Student: What surface does this antibody Fv cover on Helicobacter holo-[acyl-carrier-protein] synthase?

Target: MIEIGIDLVAIARFESFIQKFGEKGLLKFLNPQEITFIKTAQNAAGFWAAKEACSKALKCGISKELGFHDILISKSPKGAPLLTLKDEKMLYFNVSYLSLSISHDSGFAIAAVVANFNN

Starting design: VH: EVQLVESGGGLVQPGRSLRLSCTASGFTFSDYWMSWVRQAPGKGLEWVAEILTEDIDSHTEYAESVKGRFTISRDDSKSIVYLQMNSLRTEDTALYYCTREPDSGFDLDPSLHFYFDVWGKGTTVTVSS VL: DIQMTQSPSSVSASVGDRVTITCRASQSIYLIPNWYQQKPGKAPKLLIYAADNLESGVPSRFSGSGSGTDFTLTISSLQPEDFASYFCQQHYSYPATFGGGTKVEME

Co-folded model of the target and the binder:
Amino acid sequence: MIEIGIDLVAIARFESFIQKFGEKGLLKFLNPQEITFIKTAQNAAGFWAAKEACSKALKCGISKELGFHDILISKSPKGAPLLTLKDEKMLYFNVSYLSLSISHDSGFAIAAVVANFNN
Amino acid sequence: EVQLVESGGGLVQPGRSLRLSCTASGFTFSDYWMSWVRQAPGKGLEWVAEILTEDIDSHTEYAESVKGRFTISRDDSKSIVYLQMNSLRTEDTALYYCTREPDSGFDLDPSLHFYFDVWGKGTTVTVSS
Amino acid sequence: DIQMTQSPSSVSASVGDRVTITCRASQSIYLIPNWYQQKPGKAPKLLIYAADNLESGVPSRFSGSGSGTDFTLTISSLQPEDFASYFCQQHYSYPATFGGGTKVEME
């Protein structure tokens, strides 16, 4: 079974957020390793959109069931963004794998996440 | 009642080690980011280290003056935060406070704040020959 | 690192006086620093967070203001219990940093 989630967010919200709350504010929705990939508000907006899209693909939204830190974003050797969950959440949601794409245009970040589930 | 109680301070020679403990009560300890802040005699406040929650892999941050020598850790089952202090120097002499950051949750709207809302009484570390 | 420079280092004042303490950040910070009060022999106590938010139980005579790099704590009418040391702090960027402190003393 396959499900999809999508999220669109204004980059300007993240310019304001980073200006107000600094790098420590990013720890509220990003893991420390993920912050190492953040050079701009556009990057942060993209990772936010990715985590929101993931929660929509799993049909739960960001919640106690699935927090921002349960969703793990990394990069492939060629720099492509990758998305997975903590092992216990992969089991809880019966997920086999997740695919992520992020794009930016005209002051917005968009992310799509496809979830593939076990039997 | 929310409480933080530090222990493990004492008199030690330079180059030796001490382990400080901070026992928390009256709140859900595992939900809170925790720090150590020190105050040398007659001086101001210096942040030492912080440890985040298990959902962020208990991530740690250190002041440059202690990096590589001090290790902050936590045991959520016991509601204790620790500070392992190795290779102690005379400039480490201080009253060491355990501190809590409030659990403000997260929202992109601006109720997010970072401050120390609860402090212990501190435990004294004296490093001298 | 963001350094917090606090002035004056001490101020002599009488009950009823208006006292102003300043704190300067080494680079622009959007959110205004936190302020702590410390009485002799006691642990610090949060007074104001994020510039102008009074902690619960803090009297309204305390107020914070400022922006960019320059911030102030004001005590509008000094009371006997306000003789203490005051520290500004930022904790939006690691490492957290405190100002050097201002001792408010009688006379």

Tutor: A mostly helical patch, where F17, F21 and W48 lie among lysines such as K24 and K28. All structures and outcomes here are a model's predictions, plausible but untested by experiment. Binder residues carry HC or LC for heavy or light chain, target residues have no prefix, and each chain is numbered sequentially.

Student: What comes of the first round, HC I56T with LC Y92D?

Tutor: Predicted affinity falls sharply. Originally, HC I56 rests against P32 and H69, and LC Y92 against F21. Losing nonpolar surface may hurt, but the variant cannot be placed reliably.

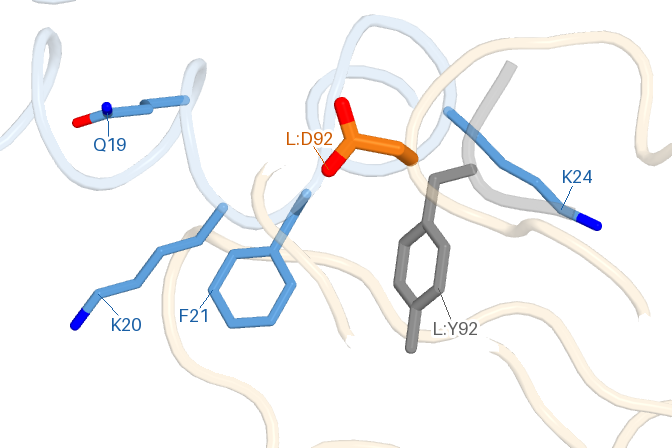
LC Y92D overlaid on the earlier pose near F21 and K24, with the old side chain gray, the new orange and target residues blue. Throughout, dashed lines are the polar contacts of just the one model drawn; a bond that most other predictions lack is treated as absent in the text.

Student: And HC L52Y, HC D55N, HC E101Y and HC G105R?

Tutor: A large predicted loss, with no dependable pose. HC L52 had met L27, and HC D55 had a backbone hydrogen bond with K86. Removing HC E101's salt bridge to K24 and putting arginine near K28 probably suit these lysines poorly.

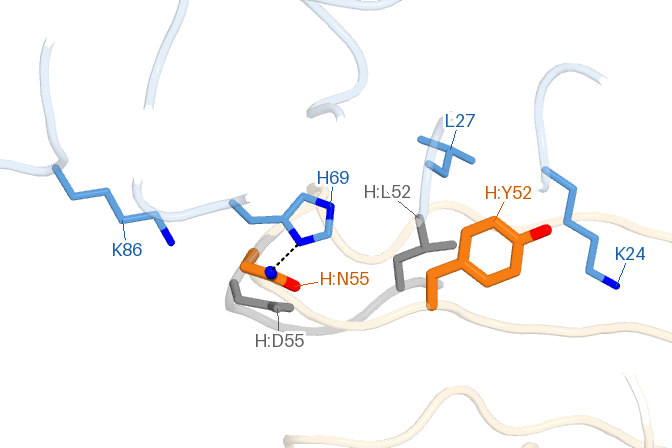
HC D55N and HC L52Y, with L27, H69 and K86.

Student: What about HC F106W with LC L31V?

Tutor: Predicted binding is essentially unchanged, so the start remains the current lead. In CDR-H3, HC F106 nestles among F17, K28, F29, W48 and F68, whereas the bulkier tryptophan lies against I62 and S63. LC residue 31 trades F21 for K20. The new contacts may offset those lost.

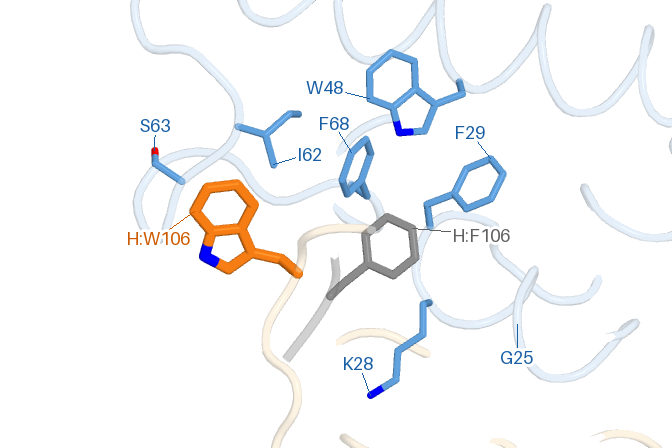
HC F106W, with F29, W48, I62 and S63.

Student: How do HC L52I and HC I56V fare?

Tutor: Predicted binding is reduced. In CDR-H2, valine keeps P32 and H69, but isoleucine loses leucine's contact with L27, suggesting that side-chain shape matters here.

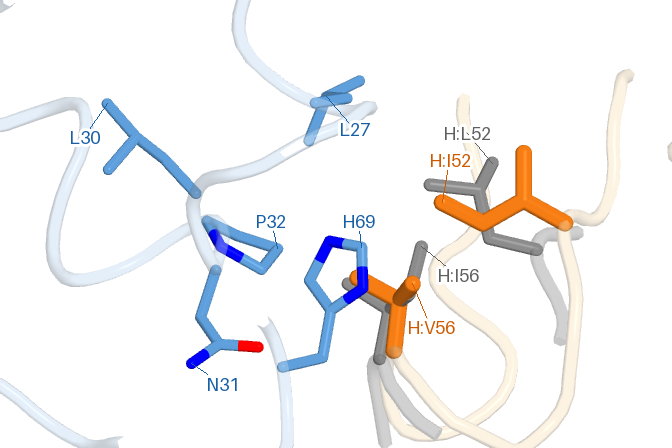
HC I56V and HC L52I, with L27, P32 and H69.

Student: And HC I56H with HC L112I?

Tutor: Predicted affinity drops steeply. Histidine is more polar than the isoleucine beside P32, and altered branching might disturb HC L112's fit against F17, F21 and K28. No trustworthy pose emerges to check either idea.

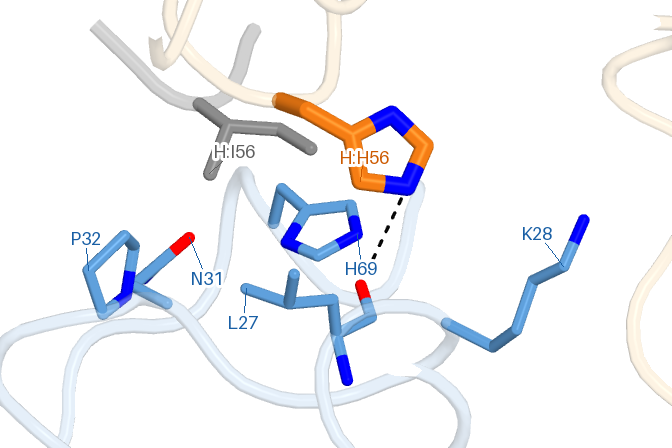
HC I56H, with P32 and H69.

Student: What do HC F106L and LC H91G do?

Tutor: They bring a large predicted loss and an uncertain placement. Leucine shrinks the side chain among the target's aromatics, while glycine removes a histidine that touched and hydrogen-bonded to K24. Their effects cannot be separated here.

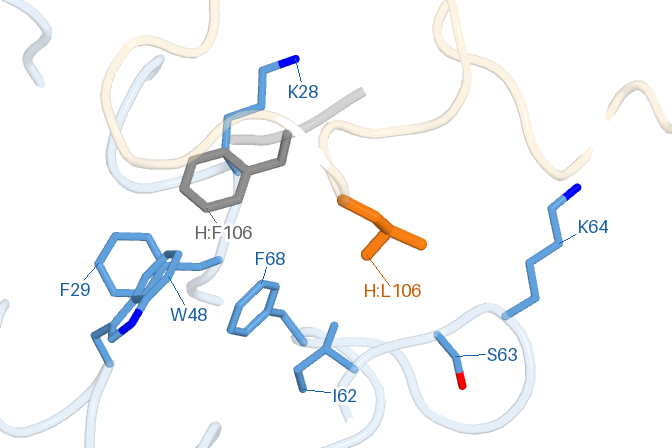
HC F106L, with F29, W48 and F68.

Student: How about HC F106E, HC L108E, LC Y30M and LC H91L?

Tutor: Predicted affinity falls. The glutamates give up close packing around F17 and W48, and HC E108 approaches the like-charged E52, both plausible costs. LC M30 retains Q19 and K20, while LC L91 has a backbone hydrogen bond with K24.

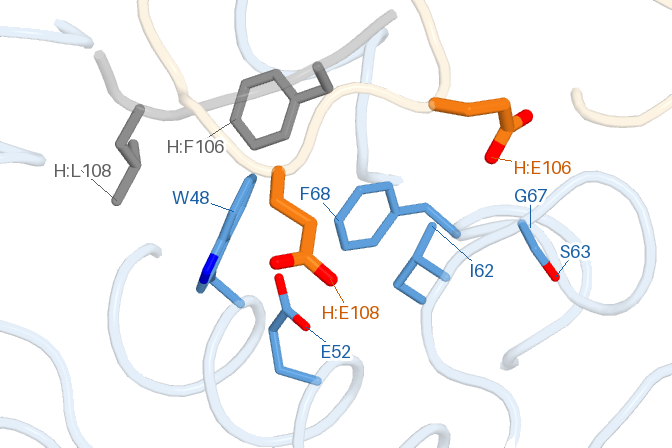
HC F106E and HC L108E near W48, E52 and F68, with the old binder overlaid on the new pose.

Student: And HC H59F with HC F106Y?

Tutor: A predicted loss. HC residue 59 still meets P32, but the tyrosine keeps only F68 of its old partners and adds I62. Its hydroxyl may fit the nonpolar site badly. A new hydrogen bond from HC S104 to K28 apparently cannot compensate.

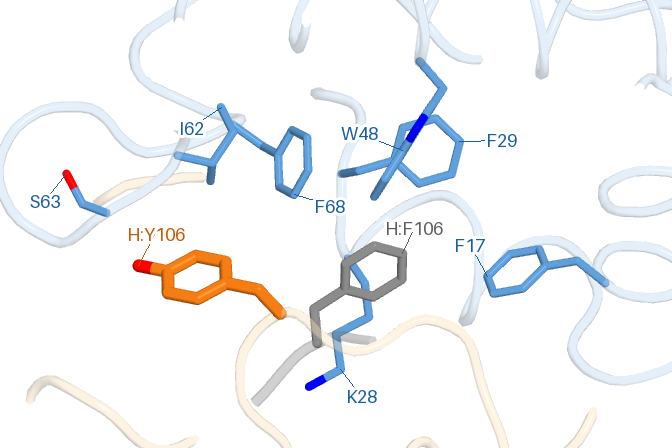
HC F106Y, with F17, W48, I62 and F68.

Student: What happens with HC H113R and LC S93R?

Tutor: Predicted affinity rises, making this the current lead. Neither position had a stable contact; now HC R113 grazes F21, and LC R93 brushes G22 and E23. Attraction to E23 might help, but such faint contacts do not really explain the gain.

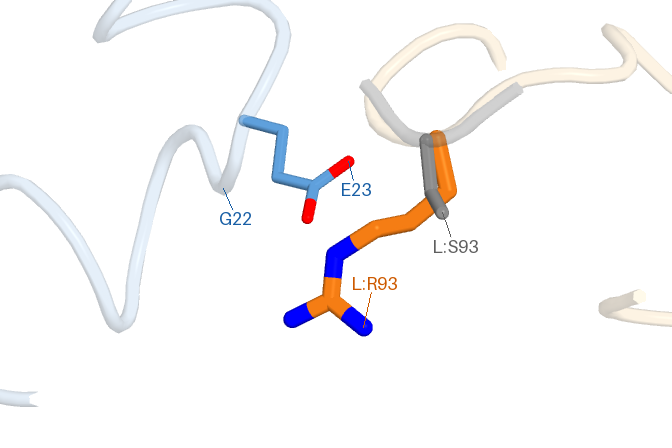
LC S93R, with G22 and E23.

Student: On that background, what of HC D55E, HC S104G, HC D109Y and HC L112H?

Tutor: Predicted binding is greatly reduced. HC H112 keeps K28 but loses F17 and F21, which probably prefer nonpolar leucine. HC residue 55 loses the current lead's hydrogen bond to H69, and the other mutations remove glancing contacts with K28 and F21.

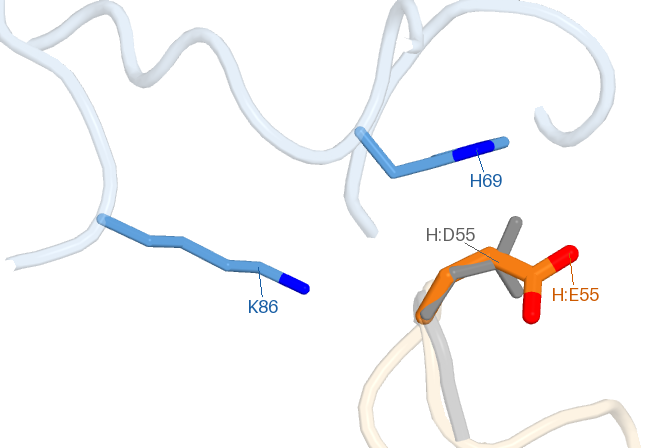
HC D55E, with H69 and K86.

Student: And HC P110G, LC I32Q, LC H91M and LC A96L?

Tutor: A predicted gain, and all are carried forward. LC Q32's amide hydrogen-bonds to K20's backbone, which isoleucine's side chain cannot do. LC M91 gives up histidine's hydrogen bond but stays against K24, newly joined by LC L96. HC G110 remains peripheral.

Elsewhere, salt bridges form from HC D57 to K86 and HC D109 to R13, while HC D55 leaves H69 and LC L31 leaves F21. No single mutation can take the credit.

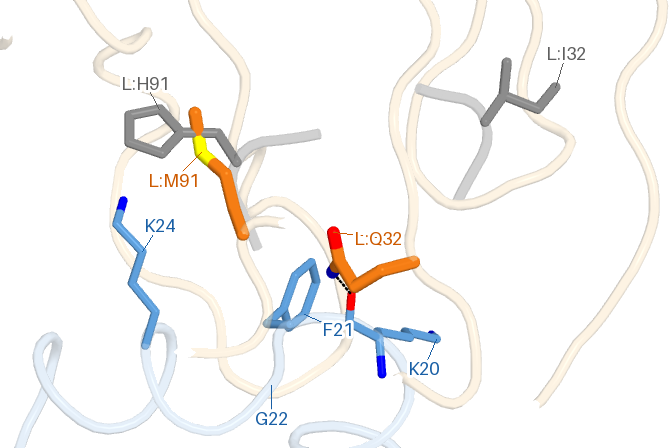
LC H91M and LC I32Q, with K20, F21 and K24.

Student: What about HC F106L again, with LC Y92K?

Tutor: Predicted binding is improved, and both join the current lead. Leucine loses F29 but retains F17, K28, W48 and F68. LC K92 keeps the contacts with G22, E23 and K24 and adds a hydrogen bond to Q19's backbone. LC Y94 gains E23, although HC E61 now sits near that like charge and HC L112 leaves K28. The earlier loss with HC F106L may therefore reflect LC H91G or the different background.

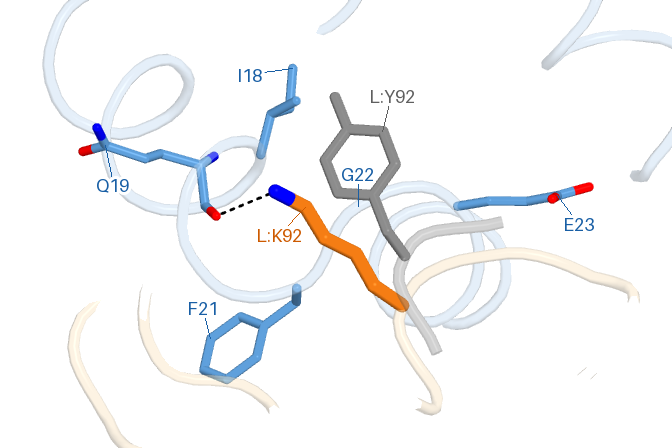
LC Y92K, with Q19, G22 and E23.

Student: How does a round of HC L112F, LC Q32D, LC K92Y and LC R93S go?

Tutor: Predicted affinity falls. LC D32 loses K20 and F21, perhaps because aspartate cannot donate glutamine's hydrogen bond. LC Y92 bonds to the backbone at I18 and Q19 but releases E23 and K24, and LC Y94 loses E23. HC F112 adds K28, while LC residue 93 still only skims E23.

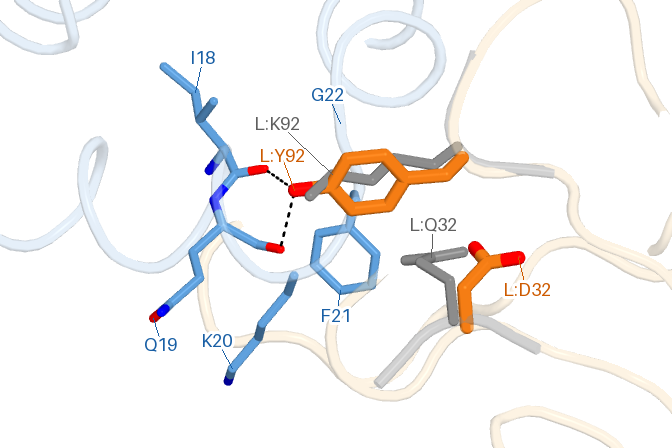
LC K92Y and LC Q32D, with I18, Q19, K20 and F21.

Student: And HC E54Q, HC L108D, LC Y30D and LC L96P?

Tutor: The predicted loss is large. HC D108 abandons leucine's contacts with R13, F14, F17 and W48, and LC D30 scarcely reaches Q19, where tyrosine covered Q19 and K20. Short, charged side chains probably cannot replace that packing. The other positions had only marginal contacts.

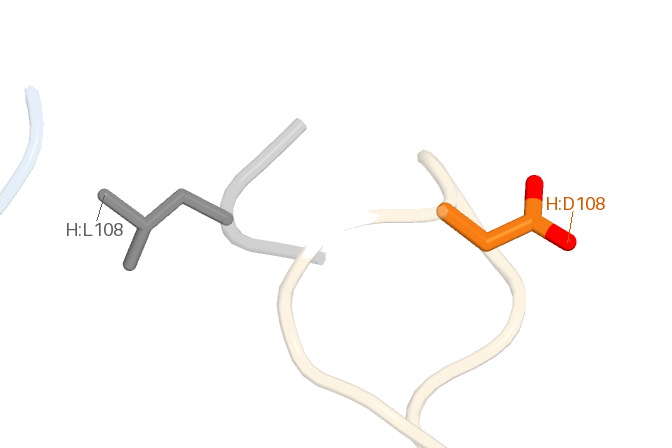
HC L108D, with the old binder overlaid on the new pose and no target residue near enough to draw.

Student: What follows from HC G105M, HC F114D, LC Q32Y and LC Y94H?

Tutor: Predicted binding is much reduced. HC F114 spanned F21, K24, G25 and K28, whereas aspartate merely grazes K24. LC Y32 loses glutamine's hydrogen bond and packing, LC H94 leaves L27, and HC M105 finds no lasting partner. The combined loss of contact is the likely cause.

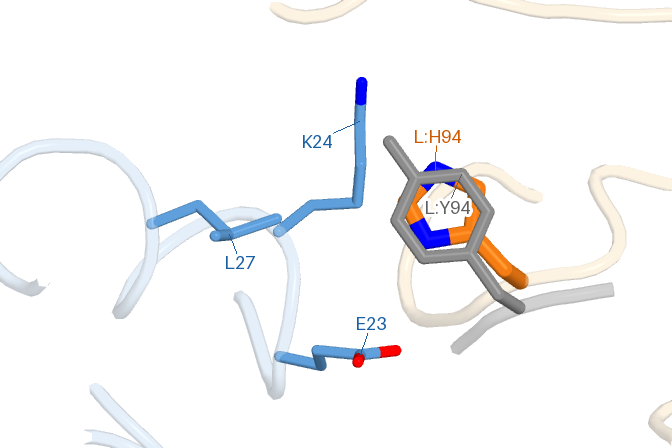
LC Y94H, with E23, K24 and L27.

Student: Which design is best overall?

Tutor: The one carrying HC F106L, HC P110G, HC H113R, LC I32Q, LC H91M, LC Y92K, LC S93R and LC A96L. Its predicted binding is far better than the start's, and its interface is confidently modelled.

Final design: VH: EVQLVESGGGLVQPGRSLRLSCTASGFTFSDYWMSWVRQAPGKGLEWVAEILTEDIDSHTEYAESVKGRFTISRDDSKSIVYLQMNSLRTEDTALYYCTREPDSGLDLDGSLRFYFDVWGKGTTVTVSS VL: DIQMTQSPSSVSASVGDRVTITCRASQSIYLQPNWYQQKPGKAPKLLIYAADNLESGVPSRFSGSGSGTDFTLTISSLQPEDFASYFCQQMKRYPLTFGGGTKVEME

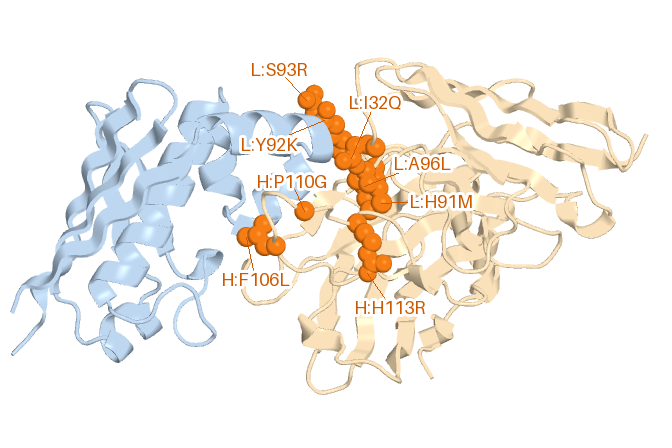
The final complex, with the target pale blue, the binder pale orange and side chains that differ from the start as orange spheres.

Student: So what does this target want from a binder?

Tutor: The predictions favor nonpolar CDR-H3 side chains over its aromatic patch: leucines at HC 106, 108 and 112, and phenylalanine at HC 114. They keep acidic HC E50 and HC E101 beside K24, with HC L52 and HC I56 against L27 and P32. They also favor hydrogen-bond donors, LC Q32 and LC K92, reaching the backbone at K20 and Q19, and aromatic LC Y30 and LC Y94 alongside.

They disfavor acids at the packing positions and changes that pull side chains away from F17, F21 or L27. Since the mutations always come in groups, each preference remains an inference.